# Tuning a minibinder against a primase/polymerase domain

The starting design was a 65-residue minibinder set against the N-terminal domain of a bifunctional DNA primase/polymerase.

Target sequence: MDTQVALNSAITDWLARAHPMPEHARAEWAVQGVALLPLGRQFAAVRIPGPLVHAALGSADEDVVAELLSLRLRGPVIHDHRSTGPTYYALIQWHAGLIWDRGETAPCLQGDTYLGVPHIDRREPPGTYWVTPPRYEGDLCRPQAVRDLIDAGCQQFSQADAPLPGPTRGGNRSRSLAGGAGSEEVTR

Starting binder: MLTIDEAFDKFEKEAEKRNGEEVDFPFEVGGKKRKFKVIGEFKDKKTMKEQLKRFREDIKERFKR

The two are predicted to dock like this:
Amino acid sequence: MDTQVALNSAITDWLARAHPMPEHARAEWAVQGVALLPLGRQFAAVRIPGPLVHAALGSADEDVVAELLSLRLRGPVIHDHRSTGPTYYALIQWHAGLIWDRGETAPCLQGDTYLGVPHIDRREPPGTYWVTPPRYEGDLCRPQAVRDLIDAGCQQFSQADAPLPGPTRGGNRSRSLAGGAGSEEVTR
Amino acid sequence: MLTIDEAFDKFEKEAEKRNGEEVDFPFEVGGKKRKFKVIGEFKDKKTMKEQLKRFREDIKERFKR
Repeated sequence: MDTQVALNSAITDWLARAHPMPEHARAEWAVQGVALLPLGRQFAAVRIPGPLVHAALGSADEDVVAELLSLRLRGPVIHDHRSTGPTYYALIQWHAGLIWDRGETAPCLQGDTYLGVPHIDRREPPGTYWVTPPRYEGDLCRPQAVRDLIDAGCQQFSQADAPLPGPTRGGNRSRSLAGGAGSEEVTR
Repeated sequence: MLTIDEAFDKFEKEAEKRNGEEVDFPFEVGGKKRKFKVIGEFKDKKTMKEQLKRFREDIKERFKR
């Protein structure tokens, strides 16, 4: 137990160092559980639409998503549910963000963005929380794994035009209306 | 174009209804147009004002130098 407390403290200190005034981040975590951290110095964040993640994983169940993201990305992922729907933020090294090549689908947020990062203990809704918290100081997702996840989700959306036995009719190639994407019944 | 303070004042007025959305803060300093993005969570108006006060100071400090 003392080991886990020390580890969480080291992780929290590492996260706070993304802020030019780390004591401000710690104060915000203490008051409201979420701190605004500037991206692009300690890490960057790939913003991935929730439907894309769920399509890649074949599930939207919180426990299943957390398990599969932990296995596939091996790094920290934040979830937030916005008025536009669920959104995931995968933290990657900031250098990889400079050459990020999936921006049209899942932009990599960098030095012009402040992201709300939850306190290490925030693991469940409501609000911003860690789907997979950092496991140690400096823990980050592998950029290629994040790209692979995005690609898998995109492949599932491309297959959504396939005829389904249910009421999902494929009208036009309206890929951009995926905002209402439920589970696809491709297994049938 | 808005100064840093004007941009933050505008955001405070809009923040509650835009909570959970990507918000751009366009402003001008030293004759240059700049923009920052905020993707944040604001629990309530009091907490939001405290968080934005610290954020405003950080932005001002970054552009003093």

All structures and binding changes described here were predicted by computer rather than measured in the laboratory.

The binder's second strand paired with the target backbone at Asp112, Tyr114 and Gly116. Its second helix lay across target His24, Glu28, Leu36 and Tyr114, while a binder loop reached target Arg47, Arg82 and Ser83.

## 1. K37H

Binder Lys37, in the pairing strand, made backbone hydrogen bonds with target Asp112 and Tyr114 and rested against Thr113. The K37H substitution was predicted to hurt binding. The variant could not be placed reliably on the target, so its contacts were unknown. A short, rigid, mostly neutral ring may be a poor replacement for lysine beside the acidic Asp112.

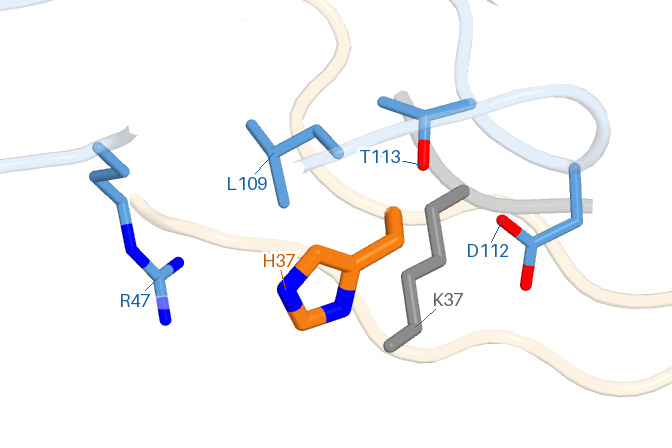
K37H, laid onto the earlier design's pose near target Arg47, Leu109, Asp112 and Thr113, with the old side chain gray, the new one orange and target residues blue. Dashes in these pictures mark polar contacts in a single prediction; the discussion ignores those that don't recur across predictions.

## 2. E57M

Binder Glu57, on the second helix, only grazed target His24. After E57M, the modelled interface was about as stable as that of the running best. Methionine found no consistent partner, suggesting that this peripheral side chain contributed little.

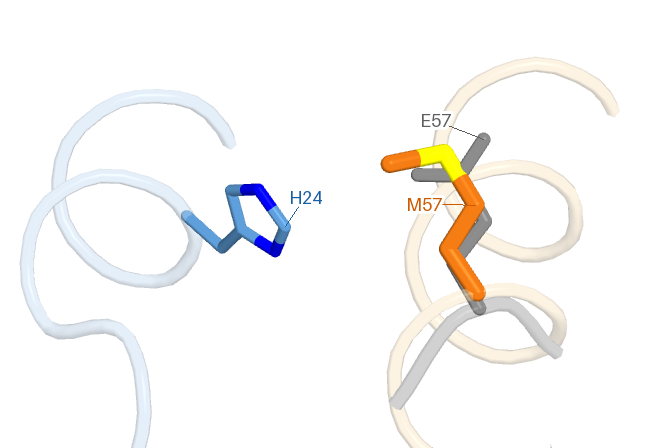
E57M beside target His24.

## 3. R62N

Binder Arg62, late in the same helix, sat near the similarly charged target Arg41. The computed verdict on R62N was much worse binding. No dependable binding geometry emerged. Removing an apparent repulsion had not helped, perhaps because arginine's length or charge served a purpose that the contacts did not reveal.

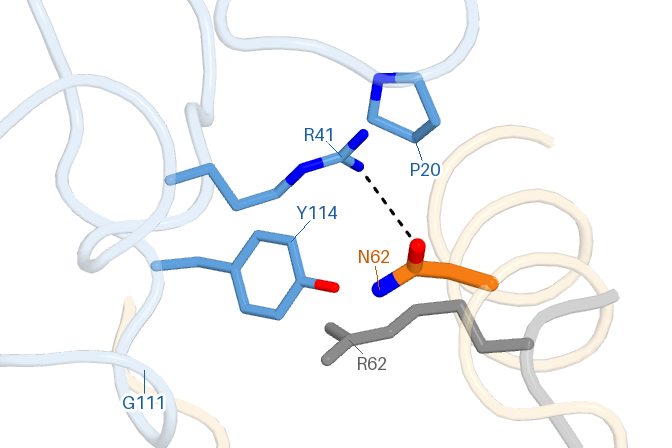
R62N with target Pro20, Arg41, Gly111 and Tyr114.

## 4. G40Q+D58H

Binder Gly40, just past the pairing strand, made only glancing contact with target Leu36, Arg82 and Gly116. Binder Asp58 lay against target His19 and hydrogen-bonded to Tyr114. With G40Q+D58H, the binder was predicted to hold the target more tightly, and this variant became the running best.

Gln40 packed against target Leu36. His58 kept the hydrogen bond and spread its ring over His19, Pro20 and Tyr114. Binder Phe55 also reached target Leu36, although binder Glu41 lost polar contacts with target Gln32, Arg122 and Thr128. Fuller packing probably outweighed those losses, but neither substitution could be credited alone.

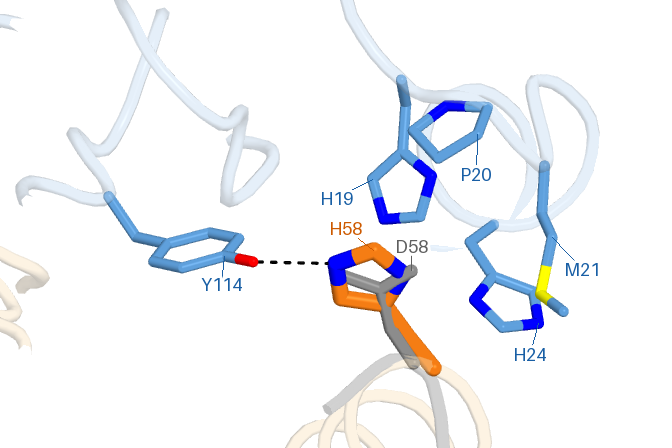
D58H among target His19, Pro20, Met21, His24 and Tyr114.

## 5. F36R+E41L

Binder Phe36 rested on target Asp112 and Tyr114, while binder Glu41 lay near the negative charge of target Asp80. On taking F36R+E41L, the binder's predicted engagement was severely impaired, and the pair was discarded.

Arg36 touched the same residues as before and Leu41 met target Gly127, but binder Lys43 and Gln51 lost hydrogen bonds to target Gln32. The cost may have come from removing an aromatic ring beside Tyr114, from putting a hydrophobic residue in the loop, or from both.

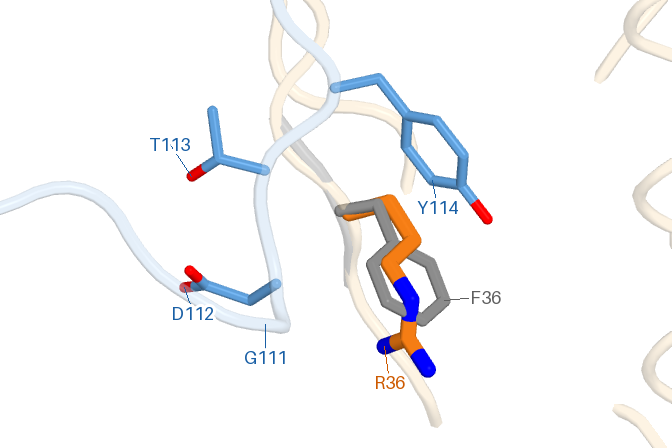
F36R against target Gly111, Asp112, Thr113 and Tyr114.

## 6. R54Y

Binder Arg54 lay against target His24 and formed a salt bridge with Glu28. The binder was changed by R54Y, and what followed was enhanced predicted binding and a new running best.

Tyr54 packed on target Ala27 and Val31 and made a hydrogen bond with His24 involving the backbone. Elsewhere, binder Glu50 reached target Val31 and binder Glu21 formed a salt bridge with target Arg82, while some packing on Gln32 disappeared. Covering small hydrophobic side chains on the target helix was plausibly worth more than the original charge pair.

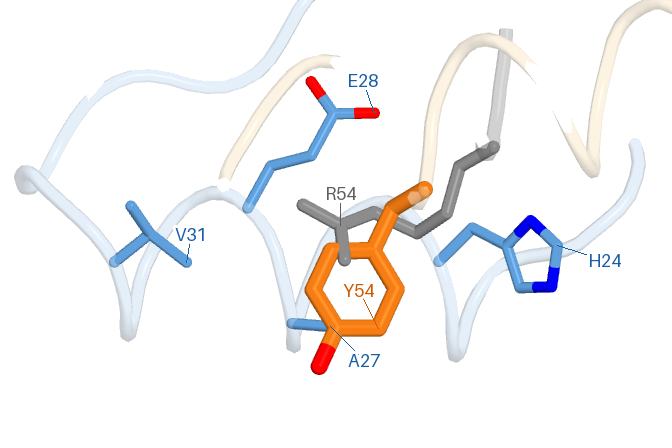
R54Y facing target His24, Ala27, Glu28 and Val31.

## 7. F55M

Binder Phe55 spanned target Leu36 and Tyr114. In the model, F55M hurt binding badly. Methionine still touched Tyr114 but lost Leu36, and binder Glu21 lost its polar bonds to target Arg82 and Ser83. New packing by binder Glu22, Phe42 and Thr47 did not compensate. A broad, rigid ring probably filled this hydrophobic site better than a slender, flexible chain.

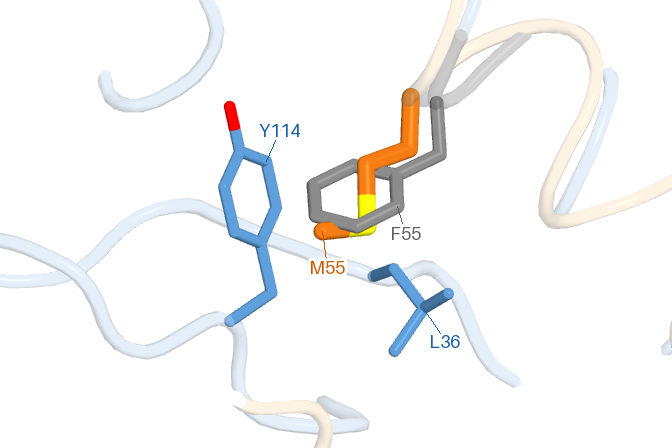
F55M with target Leu36 and Tyr114, the old binder laid onto the new pose.

## 8. F36Y

Binder Phe36 still lay against target Asp112 and Tyr114. The interface after F36Y was predicted to be more stable, and the substitution was carried forward.

Tyrosine kept the same partners. Binder Glu41 and Thr47 regained contact with target Gln32, while binder Gln51 shifted its packing from Gln32 to Val31. The hydroxyl may have suited these partly polar surroundings, but it made no identified hydrogen bond to the target, so the gain was not clearly explained.

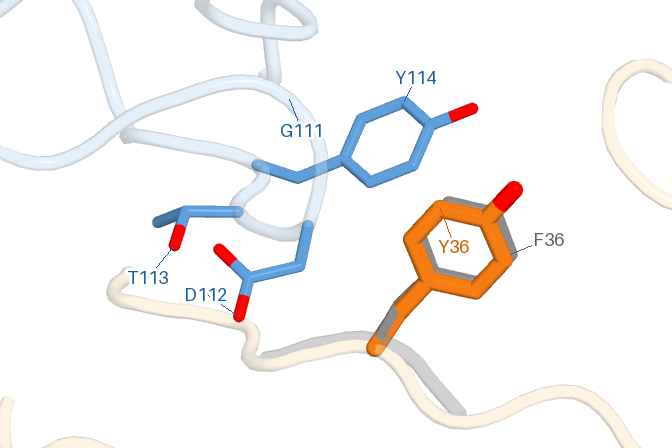
F36Y against target Gly111, Asp112, Thr113 and Tyr114.

## 9. E61R

Binder Glu61 rested on target Met21. The computed verdict on E61R was essentially steady binding, so the running best stood. Arginine also packed on Met21, and binder Lys37 gained a salt bridge with target Asp112. The contact at position 61 probably relied on the side chain's hydrocarbon portion rather than its charge.

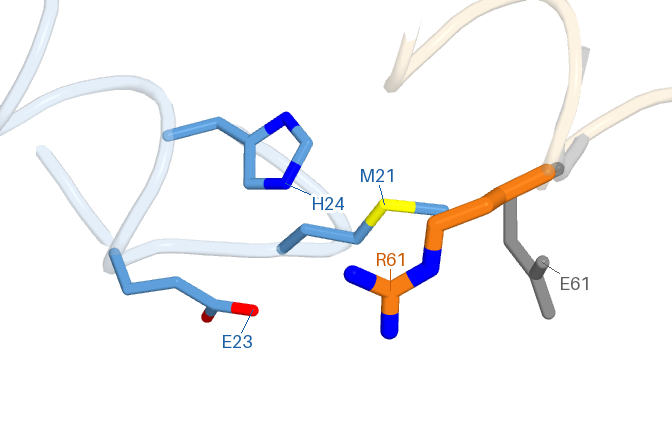
E61R near target Met21, Glu23 and His24.

## 10. Q51V

Binder Gln51 hydrogen-bonded to target Glu28, Gln32 and the backbone of Val34, and packed on Glu28 and Val31. With Q51V, the binder was expected to bind more tightly, making this variant the running best.

Valine gave up the hydrogen bonds but kept the packing. Polar groups must shed water to bond across an interface, so their net benefit can be small. A compact hydrophobic residue may have occupied this space at less cost.

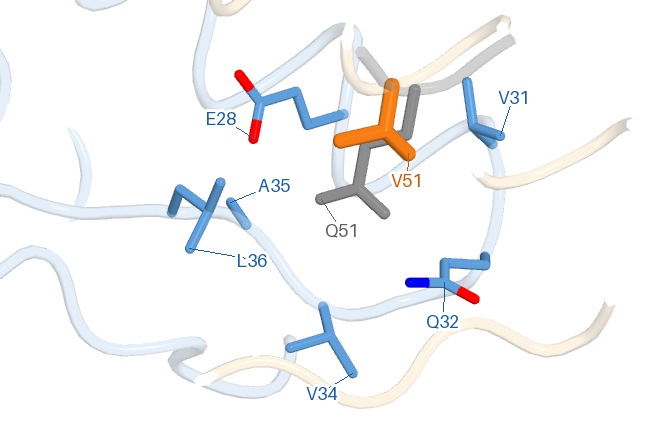
Q51V among target Glu28, Val31, Gln32, Val34 and Leu36.

## 11. Q40E

Binder Gln40 now hydrogen-bonded to the backbone of target Val34 and packed on Val34, Leu36 and Gly116. On taking Q40E, the binder was predicted to engage the target far less well, and its position on the target became uncertain.

Glutamate is nearly the same shape as glutamine, which pointed to chemistry as the cause. It cannot donate a hydrogen bond to a backbone carbonyl, and it would bring negative charge to a partly hydrophobic site near target Asp80.

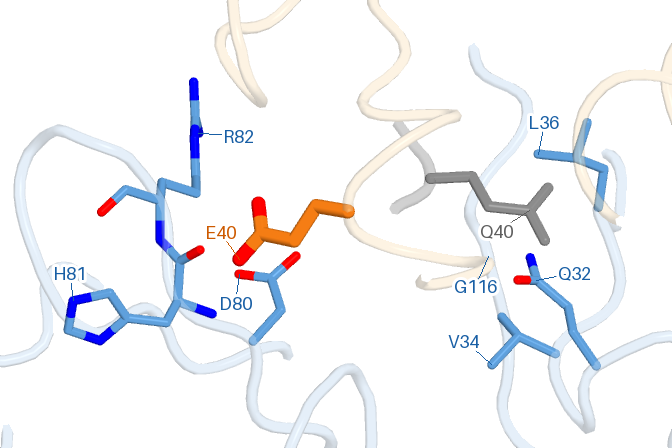
Q40E, laid onto the earlier design's pose near target Val34, Leu36, Asp80, Arg82 and Gly116.

## 12. E61R

Binder Glu61 still touched target Met21 in the running best, which now carried Val51. E61R was applied to this background, with no net effect on predicted binding, and was not retained. Arginine again rested on Met21, and binder Tyr54 added packing on target His24. The result supported the view that charge mattered little here.

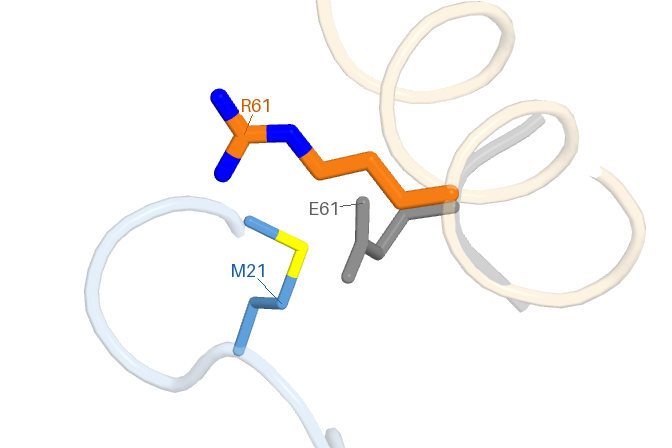
E61R beside target Met21.

## 13. R62K

Binder Arg62 by now hydrogen-bonded to target Tyr114. R62K made little difference to modelled binding, and arginine stayed. Lysine only brushed Tyr114, while binder Lys37 and Tyr54 gained packing on target Thr113 and His24, respectively. The hydrogen bond thus seemed dispensable. Together with R62N, this suggested a preference for a long, positive side chain, although the backgrounds differed.

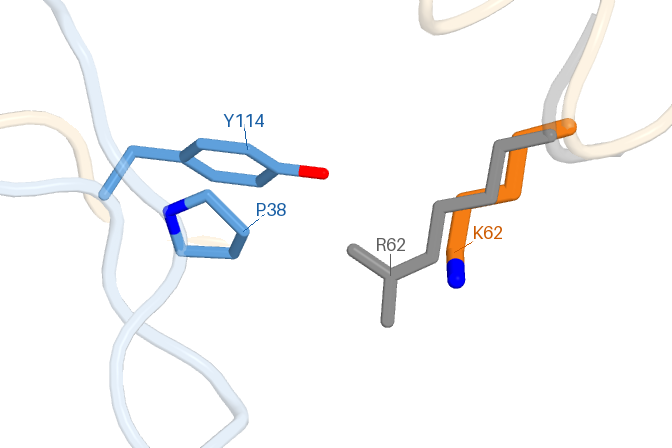
R62K near target Pro38 and Tyr114.

## 14. K53E

Binder Lys53, on the second helix, had no persistent contact with the target. After K53E, the predicted interface was about as stable as before, and the running best was unchanged. Glutamate found no partner either, which probably explained why the charge reversal was tolerated.

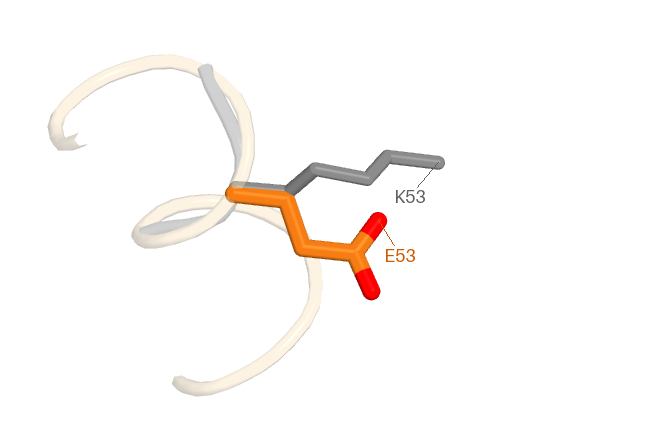
K53E, with no target residue close enough to be drawn.

## 15. G20N

Binder Gly20, in a loop, lightly touched target Asp80 and Arg82. The computed verdict on G20N was worsened binding, and the substitution was dropped.

Asparagine hydrogen-bonded to target Asp80 and the backbone of His81, and binder Glu41 and Tyr54 also gained contacts. These additions did not explain the decline. The loop may have needed glycine's small size or backbone freedom.

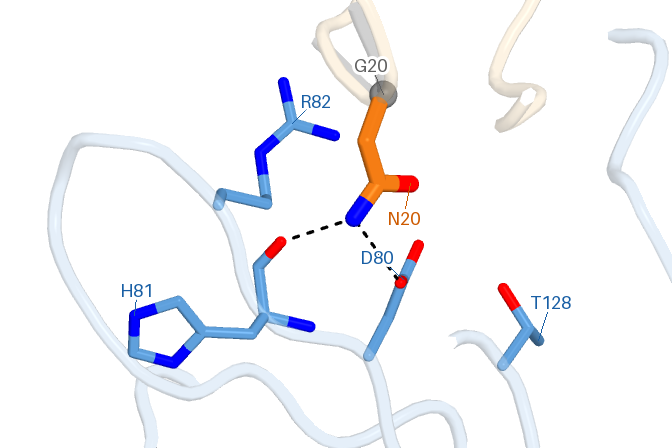
G20N near target Asp80, His81, Arg82 and Thr128.

## The final design

The best design overall combined F36Y+G40Q+Q51V+R54Y+D58H. Its interface was modelled with confidence, and its predicted binding was far better than that of the starting design.

Final binder: MLTIDEAFDKFEKEAEKRNGEEVDFPFEVGGKKRKYKVIQEFKDKKTMKEVLKYFREHIKERFKR

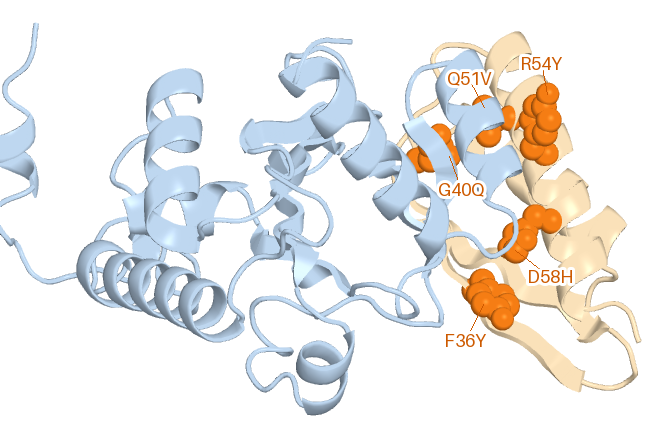
The final complex, with the target pale blue, the binder pale orange and the side chains that differ from the start as orange spheres.

## What the target wants

The predictions favored a strand paired with the target from Asp112 to Gly116, with lysine rather than histidine at binder position 37. Binder Val38 and Ile39 supplied hydrophobic packing there, though neither was varied. Around target Tyr114 and Leu36, the preference was for rings: Tyr36, Phe55 and probably His58, which was introduced only together with Gln40. Against the target helix bearing Ala27 and Val31, aromatic Tyr54 and compact Val51 outperformed polar residues.

The predictions also favored neutral glutamine over glutamate at binder position 40, glycine at 20, and a long, positive side chain at 62. Positions 53, 57 and 61 tolerated the replacements tried. The changes most to be avoided were an acid at 40, methionine at 55, asparagine at 62 and the combination F36R+E41L.